Q: Which surface does this 72-residue minibinder cover on its target, an archaeal DUF424 domain-containing protein?

Target sequence: MYAKKHVKTIDDGSKRSVLALCDATVLGKVLEEGKVFLDLKTNAGFYNGTLVKPLQAQTMLEEALVDAHCSINAVGEKSVSCLAKALPSFKPEKTKSVQGVPHAHVYRV

Starting binder sequence: GEVEYLIRALVKRFNNLSGEEFEKAIEELLELLRKFKSKKEAKEVLEEMMEEYTDPKFFFAVIIVVEKLGLN

Computed backbone of the complex, before any changes:
Amino acid sequence: MYAKKHVKTIDDGSKRSVLALCDATVLGKVLEEGKVFLDLKTNAGFYNGTLVKPLQAQTMLEEALVDAHCSINAVGEKSVSCLAKALPSFKPEKTKSVQGVPHAHVYRV
Amino acid sequence: GEVEYLIRALVKRFNNLSGEEFEKAIEELLELLRKFKSKKEAKEVLEEMMEEYTDPKFFFAVIIVVEKLGLN
Repeated sequence: MYAKKHVKTIDDGSKRSVLALCDATVLGKVLEEGKVFLDLKTNAGFYNGTLVKPLQAQTMLEEALVDAHCSINAVGEKSVSCLAKALPSFKPEKTKSVQGVPHAHVYRV
Repeated sequence: GEVEYLIRALVKRFNNLSGEEFEKAIEELLELLRKFKSKKEAKEVLEEMMEEYTDPKFFFAVIIVVEKLGLN
């Protein structure tokens, strides 16, 4: 899996962050089904940070989730599985699929 | 409705935007969201689009506009 943390400072000086996770096997693909569009080729730079093993990804997720202002964006079976393990309140029905690839986001502001 | 249509057109543009263009697109999104009668309605439209549109730049834009509009 690839993992990359993004931080943006908003107007009041506070910070918002996103931990982006992507399975290495799906990075570089363009996935589209119905209205859903997931461009991992154009947006590869959003995910292509540090290559991590599942346990490392889960540790990063657990640490990120301590920050109430850190959102999660996860693409791929392994990445979504790590998210579900790290966040007990995560509902499996929040997982969506595009061409057989699961993805989920946890929105936290 | 017309506002929802305009938001969908804007969301499709986010994938190709960077820097100043991205910031201007966020301001456009804020302006459109303010046209809804309630914060609840605006939030529901954003949630629907997040389920339909998996663009990382749009995901970041939603975080910003929810904070600015107090849609938490």

A: The site is mostly beta strand, with adjoining loops and a little helix. There the target offers nonpolar and aromatic side chains, including I10, V18, F46, Y107 and V109, among polar and charged ones such as K8, R16, D39 and N43. All structures and binding outcomes discussed here come from computation, and none is measured.

Q: The starting binder is the template, meaning the best design so far, on which each variant is built. What happens with I63->E and I64->V in its fourth helix?

A: Predicted affinity falls. Neither the template nor this variant has a reliable placement on the target, so there are no contacts to compare. One isoleucine becomes charged and the other smaller, and losing nonpolar surface may be the cost.

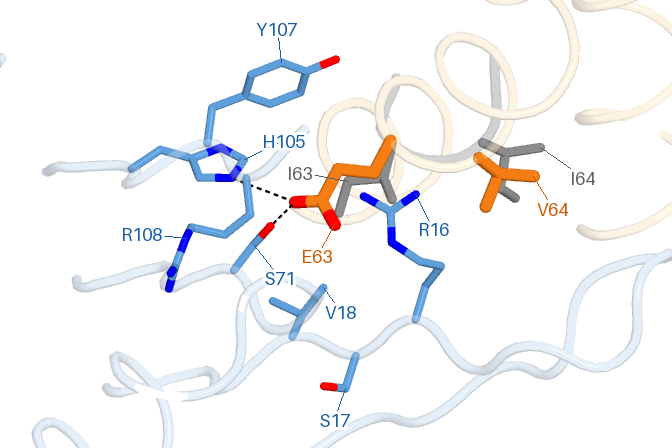
Binder mutations I63->E and I64->V near target R16, V18 and Y107, with old side chains gray, new ones orange and target residues blue. In every panel, a dashed line is a polar contact in that particular model; some don't hold up in repeat predictions, and the text doesn't count them.

Q: What about K57->E, in the same helix?

A: Predicted affinity is about unchanged, and the template stays. The charge flips from positive to negative, but the binder's position remains uncertain, leaving no contacts to interpret.

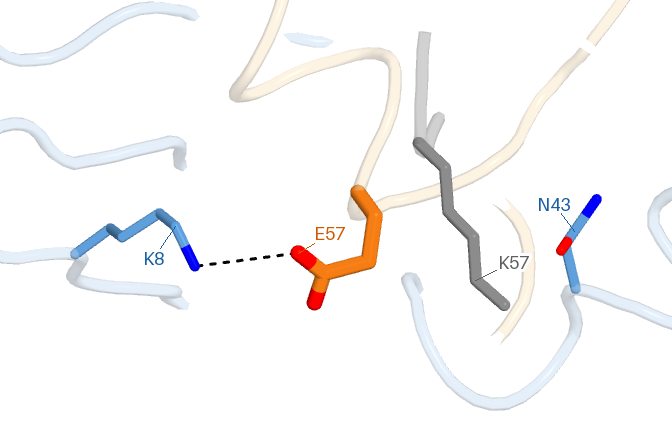
Binder mutation K57->E with target K8 and N43.

Q: And T54->I, in the loop before that helix?

A: It scores about level with the template and is not kept. The variant does take a defined position, with the nonpolar isoleucine against target L38 and H103, but that packing brings no predicted advantage.

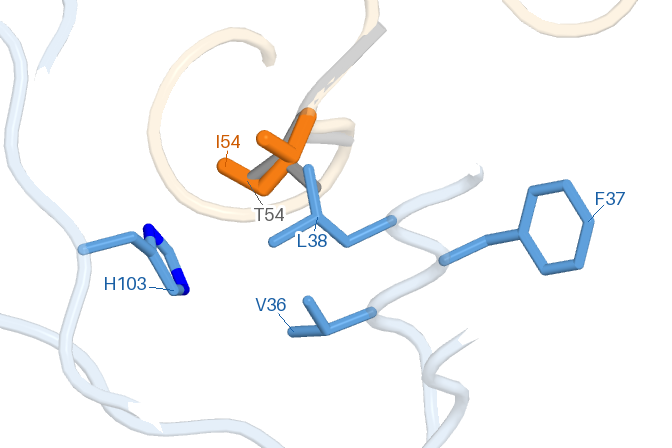
T54->I beside target V36, F37, L38 and H103.

Q: How do F59->W and I63->E fare together in helix 4?

A: The variant is predicted to bind more weakly, and its placement is unresolved. Both variants with glutamate at 63 lose ground, which hints that charge is unwelcome there, though the bulkier tryptophan could also be responsible here.

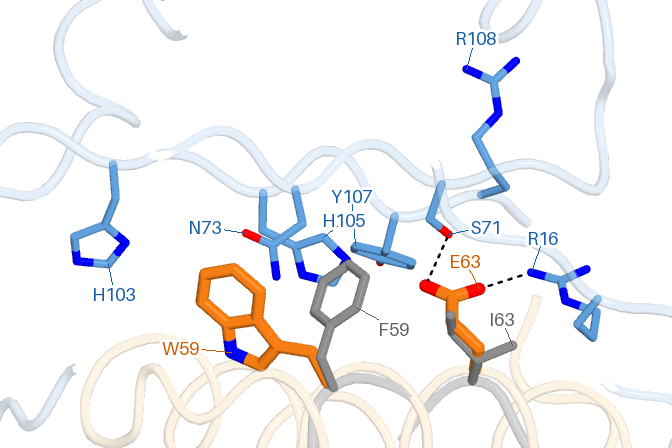
F59->W and I63->E with target R16, N73, H105 and Y107.

Q: What follows from F60->R in helix 4, with N72->Y at the binder's C-terminus?

A: The predicted effect is negative. Trading an aromatic ring for a charged group may remove useful nonpolar surface, but the complex is too uncertain to show that, and the tyrosine's share is unknown.

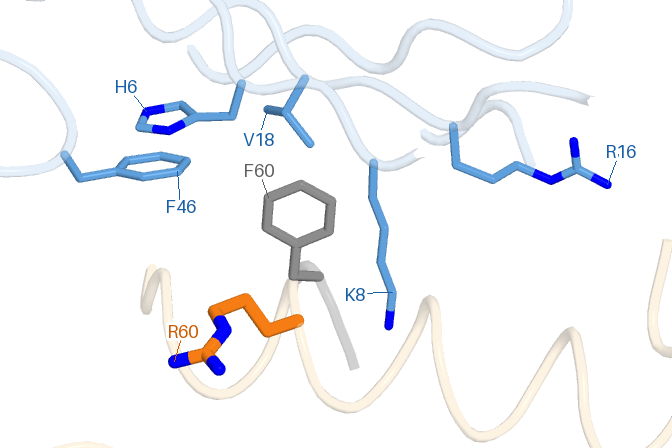
F60->R among target H6, K8, R16, V18 and F46.

Q: Does K57->T make a difference?

A: The predicted effect is roughly neutral, again without a settled binding position. As with glutamate, replacing this lysine with threonine matters little to the starting binder, so K57 stays.

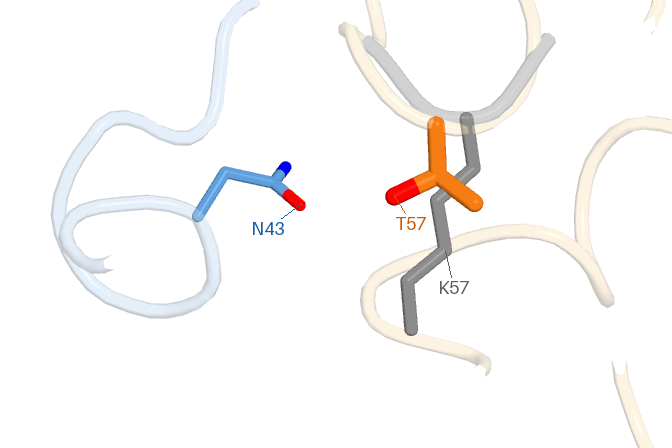
K57->T next to target N43.

Q: What does K68->A do, late in helix 4?

A: It is expected to reduce affinity. Alanine removes both a positive charge and a long side chain. Either might matter, but there are no dependable contacts to tell them apart.

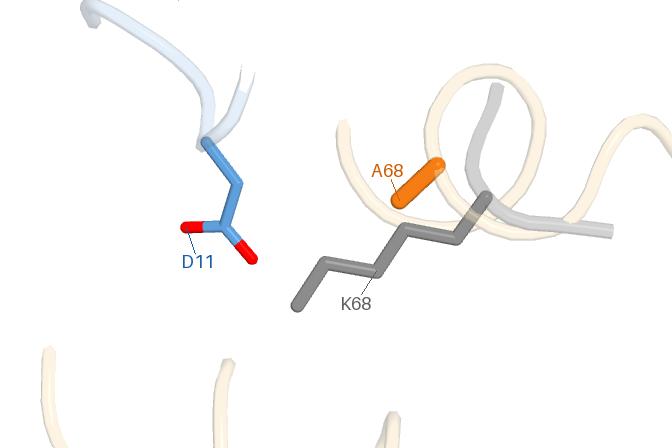
K68->A alongside target D11.

Q: And F59->E on its own?

A: Predicted affinity hardly moves, and the template is retained. Swapping a ring for an acid is drastic, but a binder with no clear docking position may have little to lose at this spot.

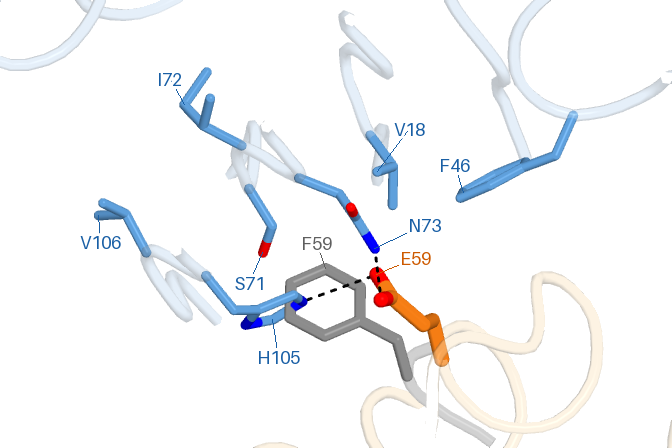
F59->E with target V18, F46, S71, N73 and H105.

Q: What about E52->F in helix 3, plus T54->K in the following loop?

A: The pair scores about the same as the template and is dropped. It adds a ring and makes the net charge more positive, yet how the binder meets the target remains unclear.

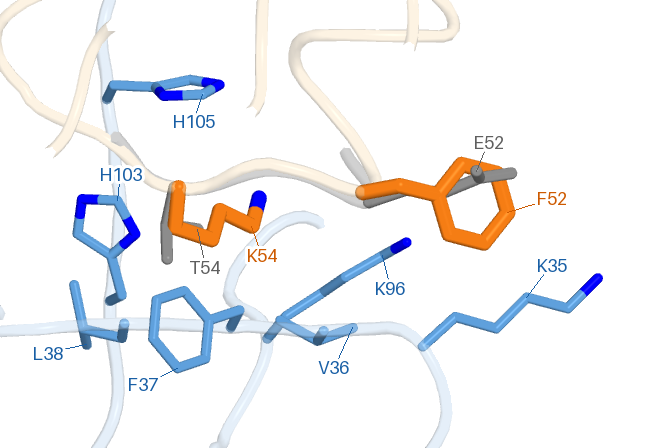
E52->F and T54->K near target F37, L38, K96 and H103.

Q: How does M50->R in helix 3 do with I63->V in helix 4?

A: Predicted affinity rises sharply, and this variant becomes the template. The binder now has a well-defined position, with R50 lying against target Y107 and V63 nestled among target R16, Y107 and V109. Valine stays nonpolar while shedding a carbon, which may let the helix sit closer, and arginine can rest along an aromatic ring while keeping its charge exposed. The mutations arrive together, so neither earns the credit alone.

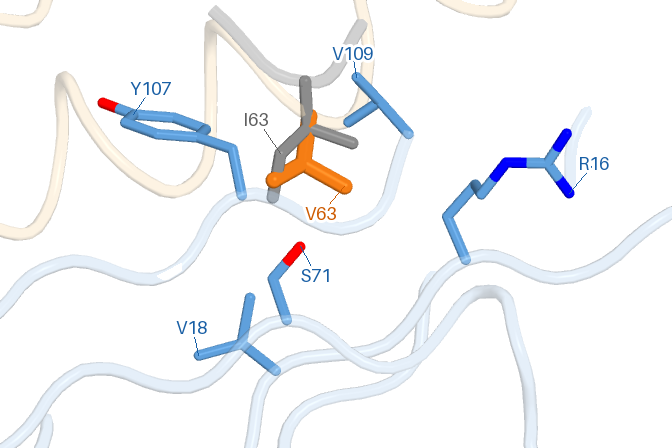
I63->V among target R16, V18, Y107 and V109.

Q: On that template, what comes of N15->Y in helix 1 and I64->W in helix 4?

A: The variant is predicted to bind far more weakly. In the template, N15 hydrogen-bonds to target D39 and N43, while I64 touches target K8. With both large rings in place, the binder loses its defined position. Broken hydrogen bonds, crowding or both could explain it.

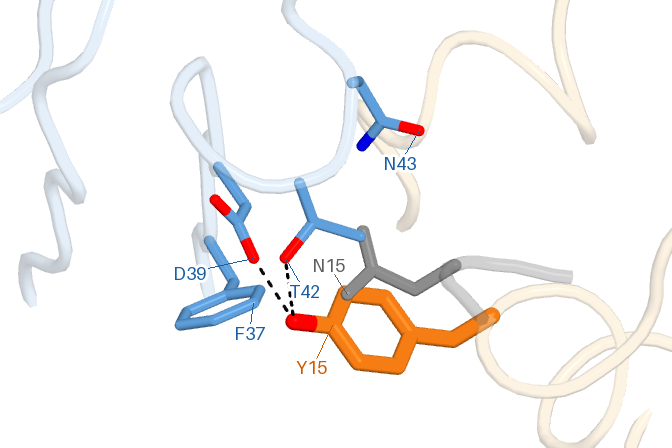
N15->Y facing target F37, D39, T42 and N43.

Q: What about N15->P alone?

A: Predicted affinity falls steeply, and the placement becomes unreliable. Proline lacks the amide that bonds to target D39 and N43, and it also tends to disrupt helices. The loss could therefore reflect the binder's shape as well as its polar contacts.

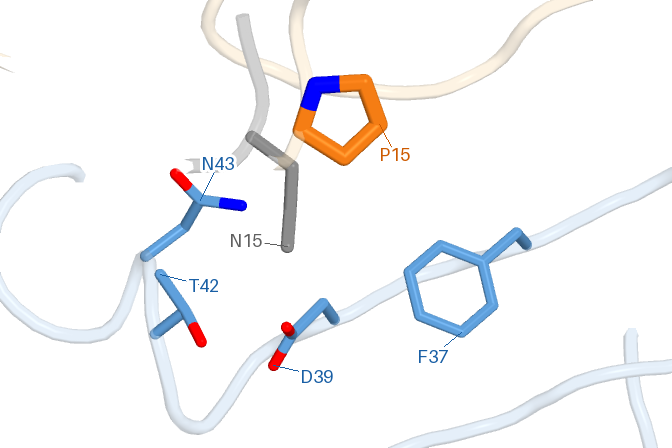
N15->P beside target D39 and N43.

Q: And R50->I together with V63->Q?

A: The predicted effect is strongly negative. Both template residues touch target Y107, and no trustworthy arrangement survives their replacement. Glutamine brings a longer, polar group to valine's spot, while isoleucine lacks arginine's reach and charge. Either could be at fault.

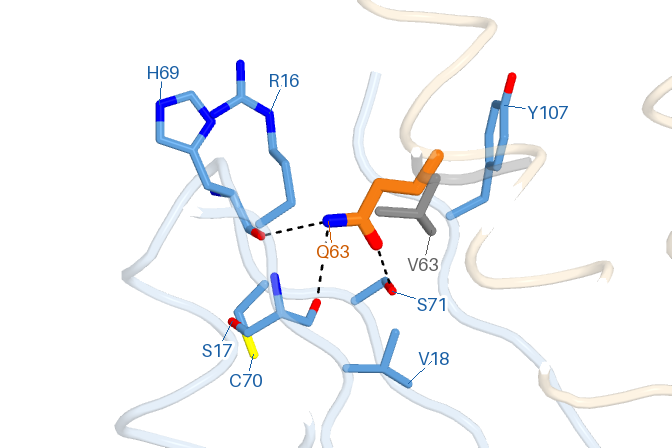
V63->Q with target R16, V18, S71 and Y107.

Q: How does R50->F fare with K57->H?

A: It scores far below the template. Locally, little seems lost: F50 meets target H105 as well as Y107, and H57 keeps the hydrogen bond to target N43. Binder T54 even gains contact with target H105. However, binder N15 loses its hydrogen bond and packing with target D39, and a backbone hydrogen bond between binder E51 and target K96 disappears. The pair may shift the binder at the expense of these other contacts.

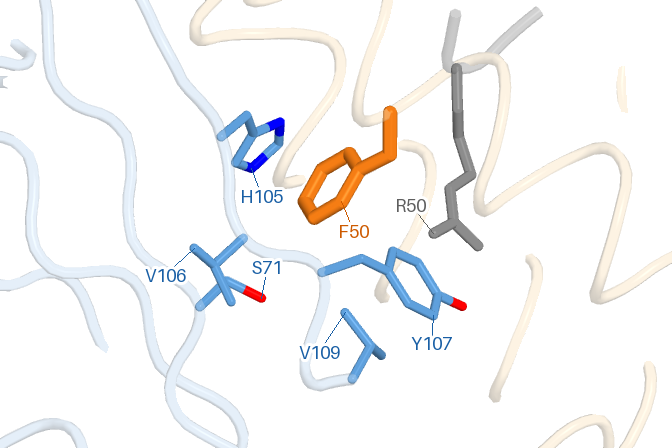
R50->F near target H105, Y107 and V109.

Q: What happens with two tryptophans in helix 4, F59->W and V62->W?

A: They are expected to reduce affinity greatly. Template F59 is surrounded by target V18, S71, I72, N73, H105, V106 and Y107, and binder V62 also leans on that tyrosine. The variant has no clear position, plausibly because this closely fitted region cannot take the added bulk.

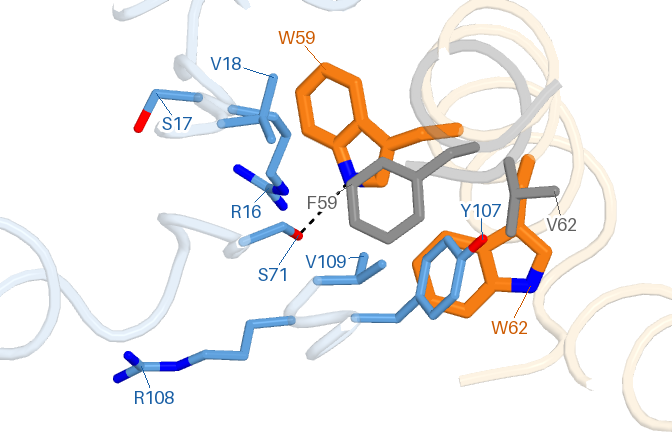
F59->W and V62->W with target V18, S71, Y107 and V109.

Q: What does V66->A do, a turn further along?

A: Predicted affinity falls a long way. V66 rests against target V109, and with alanine the docking becomes uncertain. Only two methyl groups are removed, suggesting that this small nonpolar contact matters considerably, although valine may also support the binder's own fold.

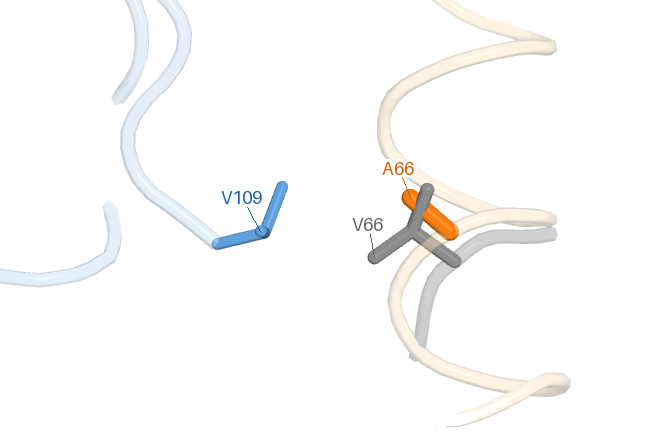
V66->A opposite target V109.

Q: And N15->P combined with I64->L?

A: This variant scores well below the template, a large loss. Its placement is unresolved, so the former contacts with target D39, N43 and K8 cannot be followed. Proline alone already does comparable harm, which leaves leucine's effect unknown.

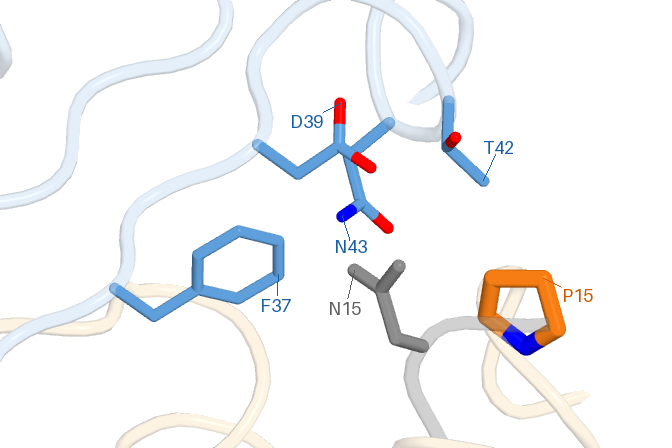
N15->P near target D39 and N43, with the variant overlaid on the template's pose.

Q: What is the effect of E67->A in helix 4?

A: The variant is predicted to bind more tightly and becomes the template. E67 forms a salt bridge with target R16, but also sits close to the negative charge of target D12. Alanine gives up the bridge and removes the repulsion while still touching target I10 and R16, apparently a favorable trade. Elsewhere, binder F60 gains contact with target V7 and S17, and binder N72 hydrogen-bonds to the backbone of target V109, while binder F59 loses touch with target V106.

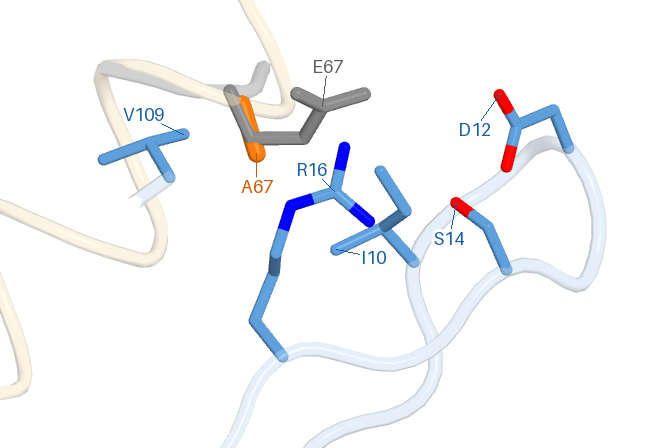
E67->A among target I10, D12, R16 and V109.

Q: From there, what about A67->W with N72->V?

A: The predicted effect is large and negative. Tryptophan contacts target I10, D12 and R16, but valine loses the terminal asparagine's hydrogen bond and packing with target V109. Binder K57 also loses its bond to target N43, and binder F60 its contacts with target V7 and F46. The large ring may displace the helix, though its effect cannot be separated from that of the lost asparagine.

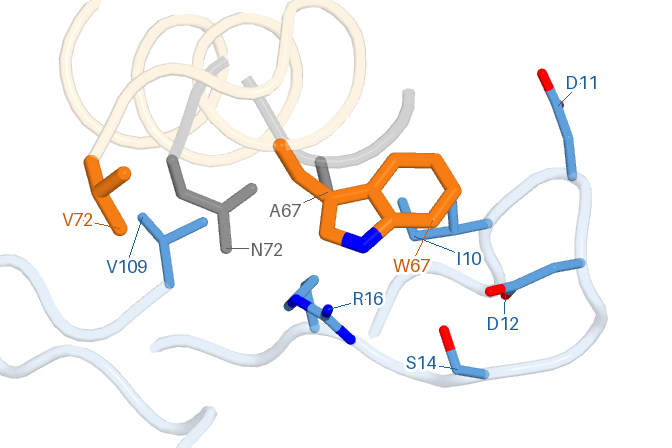
A67->W and N72->V with target I10, D12, R16 and V109.

Q: Which design is best overall?

A: The one carrying M50->R, I63->V and E67->A. It is predicted to bind far more tightly than the starting binder, with a confidently modelled interface.

Final sequence: GEVEYLIRALVKRFNNLSGEEFEKAIEELLELLRKFKSKKEAKEVLEEMREEYTDPKFFFAVVIVVAKLGLN

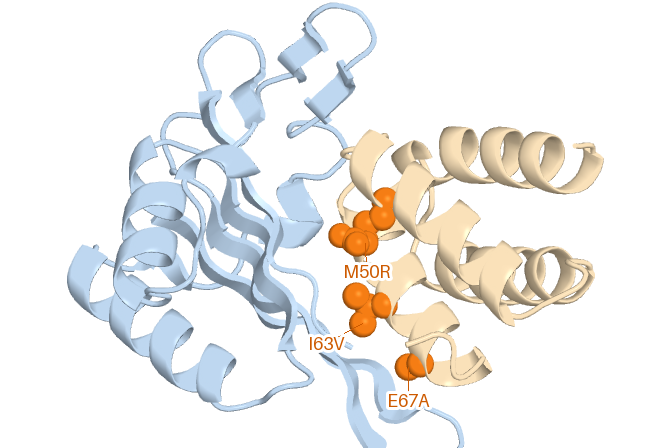
The whole final complex, with the target pale blue, the binder pale orange and the side chains changed from the start as orange spheres.

Q: So what does this target want from a binder?

A: The predictions favor a helix with a closely fitted, largely nonpolar face. Binder F59 sits against target V18, H105 and Y107, and binder F60 against target V7, V18 and F46. Compact valines at 62, 63 and 66 cover target Y107 and V109, I64 meets target K8, and a small, neutral residue suits position 67.

Around that face, the favored design uses polar side chains. N15 hydrogen-bonds to target D39 and N43, K57 to target N43, and T54 and N72 to the target backbone. R50 lies against target Y107, while E23, E51 and K68 form salt bridges with target K8, K96 and D11, respectively. Several of these roles rest only on modelled contacts or paired mutations.

Single mutations argue against proline at 15, alanine at 66 or 68, and an acid at 67 near target D12. With less certainty, paired mutations also disfavor polar or charged groups at 63 and tryptophans along the contact helix.